# Mutants of a minibinder against a Comamonadaceae nucleotidyltransferase family protein

Target, a nucleotidyltransferase family protein from Comamonadaceae (possibly a single domain): MPAAALSHRRSDAADDAVVVVLAAGQGRRFVQSGGSGSKLQALLQGRTVLEHVLAAVRASGLRWHVVDAMPAGSGMADSIAAGVRATSQAGAWLVLPGDLPLVQASTLVSLAQVLHVARPRGIRCVVPHYGGQRGHPVVFDALCYPALSQLSGEQGAASVVQALRALQQVQDASVPDAGVVSDVDTLEDLERLARLVGASATME

Starting minibinder, 81 residues: SIIISEENKPDVKKLLKIMAKAKKKYNKQIEKIFRVAGGDRKRLRKMAHSPEFKDLAKVLFQFQKAFNAYLEILEEEAANQ

The site was mostly helical. The target's Leu143, Tyr145, Pro146 and Ala147 formed one largely nonpolar patch, and its Ala163, Ala166 and Leu167 formed another, with charged Asp16, Arg119 and Asp141 also taking part. The binder met this surface with three helices. All structures and binding effects described here were computed, and experiments would be needed to confirm them. Each mutant was built on and compared with the current lead, initially the starting design.

## F53Y

F53Y was expected to reduce affinity sharply. Phe53, in binder helix 3, had rested against the target's Leu143, Tyr145 and Pro146, whereas the mutant could not be placed reliably. Tyrosine adds only a hydroxyl, which may have lacked room or a hydrogen-bond partner there.

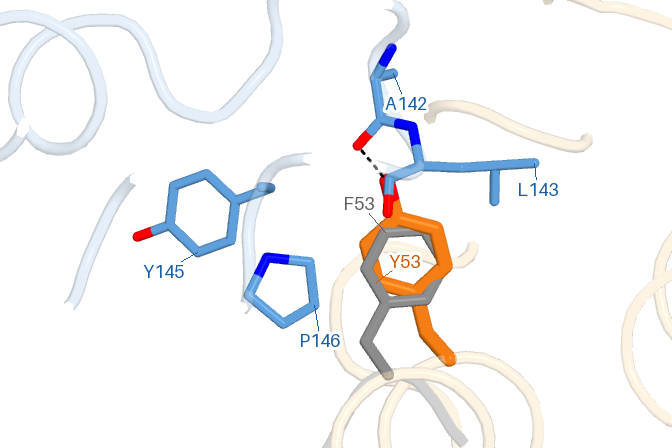
F53Y, with the old side chain in gray, the new one in orange, and target residues Ala142, Leu143, Tyr145 and Pro146 in blue. Only one of the repeated predictions is pictured each time, with dashes for its possible hydrogen bonds; the text follows the consensus of the predictions, so the two can differ.

## I30A

Predicted affinity decreased greatly with I30A. Ile30 of binder helix 1 had joined its neighbors Ile33 and Phe34 against the target's Leu143. The alanine mutant gave no dependable binding arrangement, possibly because the short side chain left a gap in this hydrophobic cluster.

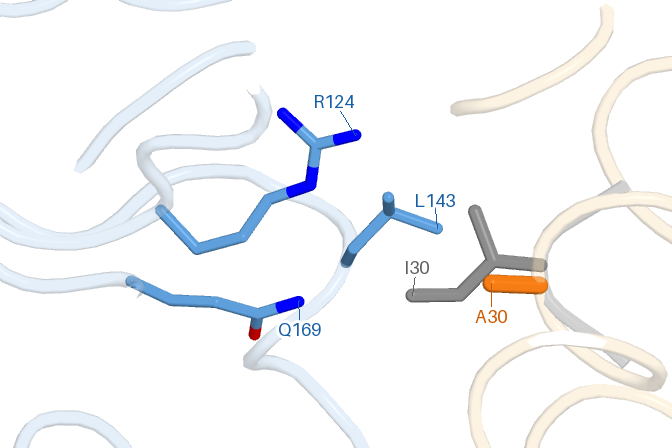
I30A with target residues Arg124, Leu143 and Gln169.

## K23A

K23A was predicted to be harmful. Lys23 in binder helix 1 had lain against the target's Leu167, and without it the binder's position became uncertain. Lysine's long hydrocarbon stem can cover a nonpolar residue, and alanine probably could not reach as far.

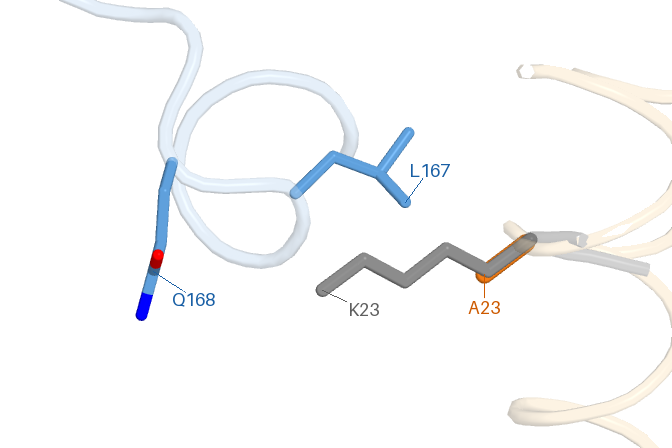
K23A beside the target's Leu167 and Gln168.

## Q64I

With Q64I, the modelled interface improved greatly, and this mutant became the current lead. Both side chains touched the target's Ala163 from binder helix 3. Elsewhere, the binder's Arg45 gained contact with target Gln89, and its Leu56 with target Pro146. Isoleucine plausibly suited the alanine methyl group, although the unchanged local partner left the size of the gain unexplained.

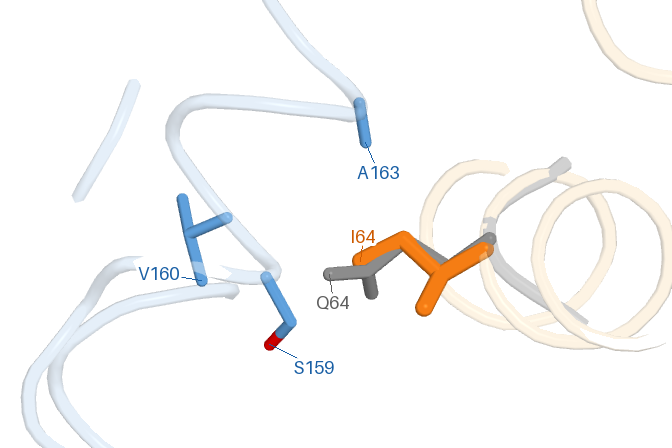
Q64I with target residues Ser159, Val160 and Ala163.

## F67L

F67L was expected to enhance affinity and joined Q64I in the current lead. In binder helix 3, Phe67 had contacted the target's Gln162, Ala163 and Ala166. Leucine kept Gln162 and Ala163, while the binder's Ile30 picked up contact with target Leu143. The smaller side chain may have let the helices settle more comfortably.

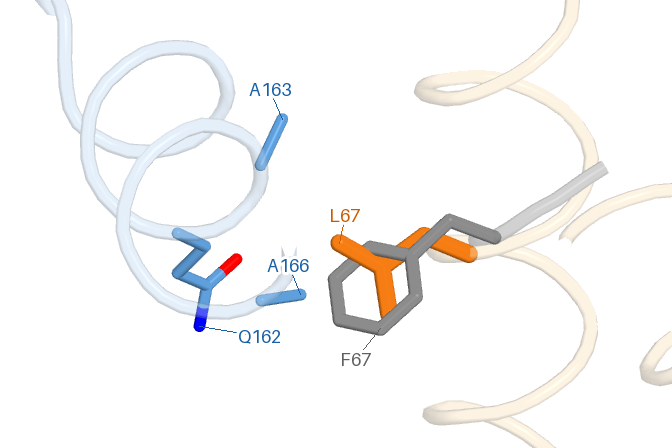
F67L near the target's Gln162, Ala163 and Ala166.

## I64Q

The reversion I64Q left predicted affinity about the same, so the current lead kept isoleucine. Glutamine still touched the target's Ala163 and added a hydrogen bond to the backbone of its Ser159, but contacts from binder Ile30 to target Leu143 and binder Phe61 to target Ala147 disappeared. These changes may have offset each other. Isoleucine's earlier advantage apparently depended on context, since it vanished with Leu67 present.

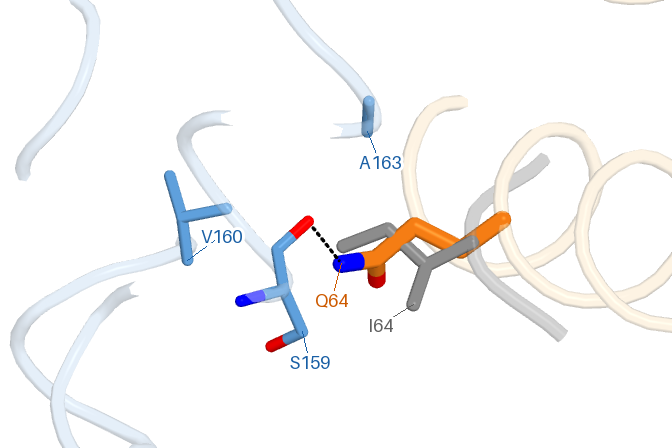
I64Q with target residues Ser159, Val160 and Ala163.

## F61Y

F61Y was predicted to be harmless but offered no gain and was not kept. Phe61 of binder helix 3 had touched the target's Ala147 and Gln150. Tyrosine stayed on Ala147 and hydrogen-bonded to its backbone, but left Gln150. Binder Ile64 also gained target Val160 as binder Ile30 lost target Leu143, suggesting a roughly even trade.

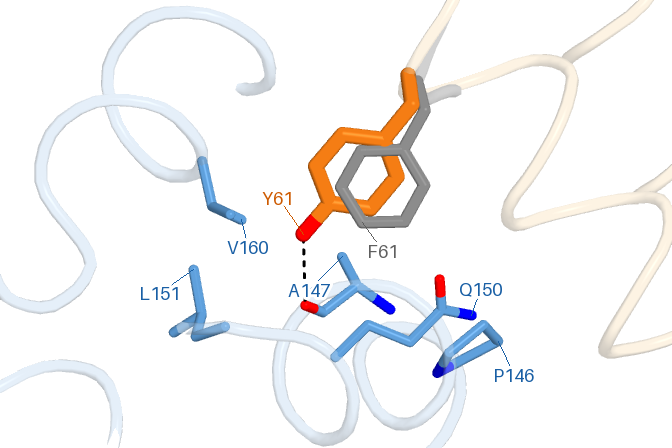
F61Y among target residues including Pro146, Ala147 and Gln150.

## Y26L/F63V

The double mutation Y26L/F63V was expected to reduce affinity severely. The binder's Tyr26 had contacted target Leu167 and Gln169, hydrogen-bonding to the latter, while its Phe63 had covered target Ala163, Ala166 and Leu167. No trustworthy complex emerged for the mutant. Removing both rings probably uncovered Leu167, but this mutant could not separate their contributions.

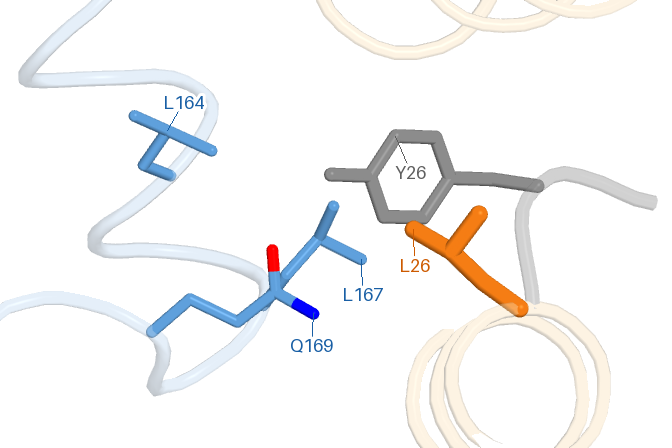
The Y26L mutation of the pair, with target residues Leu164, Leu167 and Gln169.

## F53S

Predicted affinity decreased with F53S. Serine only grazed the target's Leu143 and Pro146 and lost the ring's contact with Tyr145. The binder's Arg41 gave up its salt bridge to target Asp141 and hydrogen-bonded to target His116. Binder Ala48 gained contacts with target Ala142 and Leu143, perhaps partly making up for the missing hydrophobic bulk.

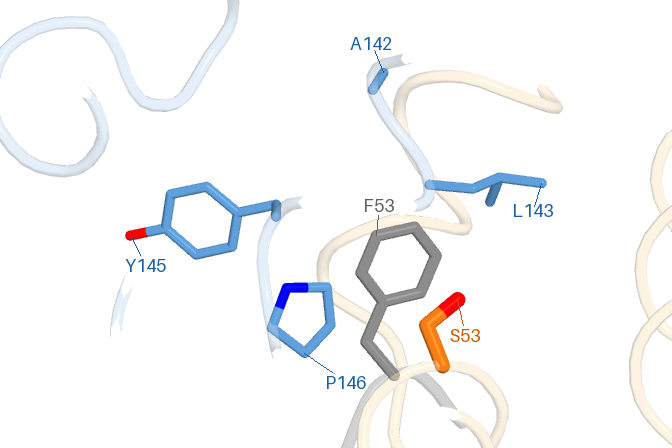
F53S with the target's Ala142, Leu143, Tyr145 and Pro146.

## A57W

The modelled interface deteriorated badly with A57W. Ala57 in binder helix 3 had sat against the target's Pro146. Tryptophan additionally reached target Cys144 and Ala147 and hydrogen-bonded to the backbone of Leu143. However, the binder's Ala48 and Phe53 both lost target Tyr145, which binder His49 touched instead. The large ring probably forced its neighbors out of position, at a cost its new contacts did not repay.

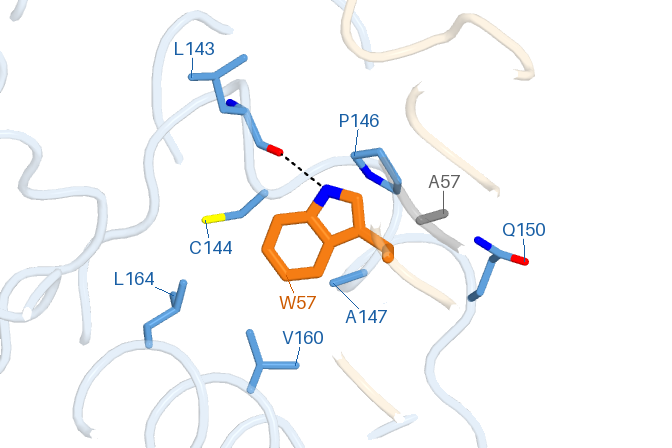
A57W among target residues including Leu143, Cys144, Pro146 and Ala147.

## I64F

I64F was predicted to be harmful. Phenylalanine retained isoleucine's contact with the target's Ala163 and also reached its Ser159. The contacts did not explain the decline, though a rigid ring may have fitted less easily than either isoleucine or glutamine.

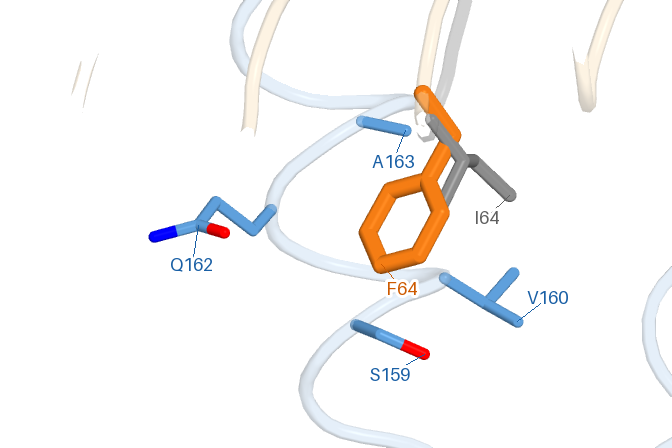
I64F beside target residues Ser159, Val160, Gln162 and Ala163.

## Y26Q

Y26Q brought a large decrease in predicted affinity. From binder helix 1, tyrosine had offered both a broad surface for target Leu167 and a hydrogen bond to target Gln169. The mutant had no reliable placement. Glutamine can also form hydrogen bonds, so the result suggested that the ring's shape and reach mattered.

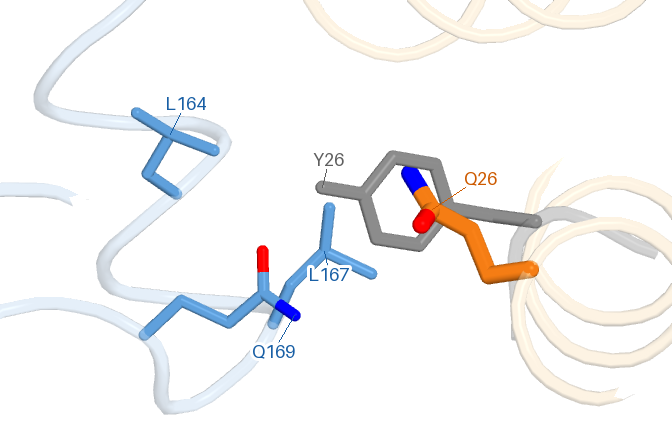
Y26Q laid onto the earlier design's pose, with target residues Leu164, Leu167 and Gln169.

## F63H

F63H was expected to reduce affinity strongly. In binder helix 3, histidine kept the target's Leu167 but lost the contacts phenylalanine had made with Ala163 and Ala166. A smaller, polar ring was probably a poor match for these nonpolar side chains.

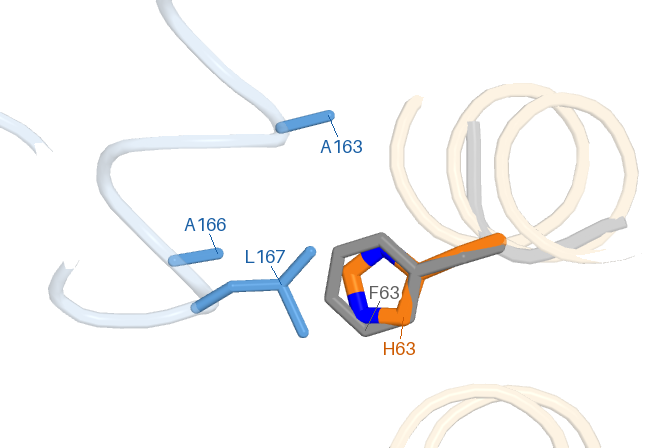
F63H with the target's Ala163, Ala166 and Leu167.

## L44A/F53L

L44A/F53L was predicted to be very harmful. In binder helix 2, Ala44 scarcely reached target Leu143, which leucine had covered. Binder Leu53 held target Leu143 and Pro146 but lost Tyr145. The binder's Ile30 and Ile33 also came away from Leu143. Thinner packing around that residue was a likely cause, although neither mutation could be blamed individually.

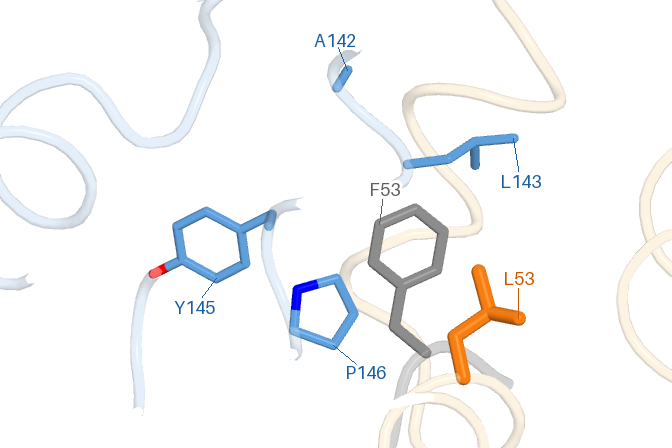
The F53L mutation of the pair, with target residues Ala142, Leu143, Tyr145 and Pro146.

## L60F/I64Q

Predicted affinity increased with L60F/I64Q, and both mutations entered the current lead. Leu60 in binder helix 3 had only brushed the target's Ala147 and Leu167. Phenylalanine packed against both and extended to target Val160, Ala163 and Leu164. Binder Gln64 kept Ala163 and again hydrogen-bonded to the backbone of target Ser159, while binder Lys23 gained a hydrogen bond to target Gln168. Because I64Q alone had been neutral on the same lead, the benefit most likely came from Phe60 filling an underpacked space.

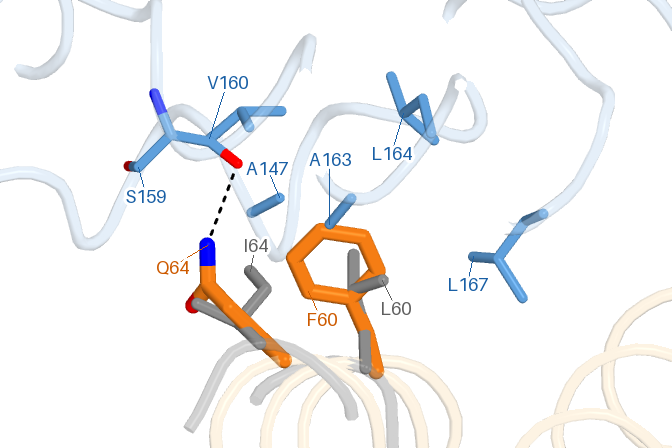
L60F/I64Q with target residues Ala147, Ser159, Val160, Ala163, Leu164 and Leu167.

## L60F/F67L in the whole complex

The best design overall differed from the start by L60F/F67L, with position 64 back at glutamine. Its interface was modelled with confidence, and its predicted affinity was far higher than that of the start.

Final sequence: SIIISEENKPDVKKLLKIMAKAKKKYNKQIEKIFRVAGGDRKRLRKMAHSPEFKDLAKVFFQFQKALNAYLEILEEEAANQ

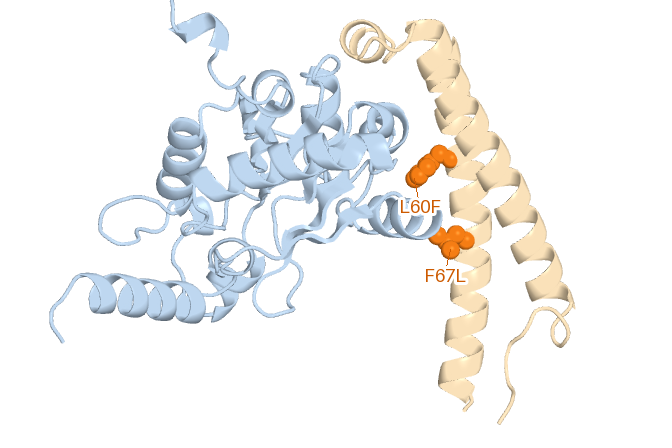
The final complex, with the target in pale blue, the binder in pale orange, and the L60F/F67L side chains as orange spheres.

## What the target wanted from a binder

The predictions favored close hydrophobic packing around the target's Leu143 and Leu167. The binder's Ile33, Phe34, Leu44 and Phe53 gathered around Leu143, and Ile30 was preferred to alanine even though its direct contact came and went. Leu167 was best served by the binder's long Lys23 and the rings of Tyr26, Phe60 and Phe63, with Phe60 spanning both nonpolar patches. Salt bridges from binder Arg41 to target Asp141 and binder Arg45 to target Asp16 accompanied this core but were not tested directly.

Size had to match each binder position. The models preferred phenylalanine to leucine at 60, but leucine to phenylalanine at 67 and alanine to tryptophan at 57. Position 61 accepted phenylalanine or tyrosine, and 64 accepted isoleucine or glutamine once Leu67 was present. The predictions argued against polar replacements at 53 and 63, shorter side chains at 23, 26 and 30, and bulky rings at 57 and 64.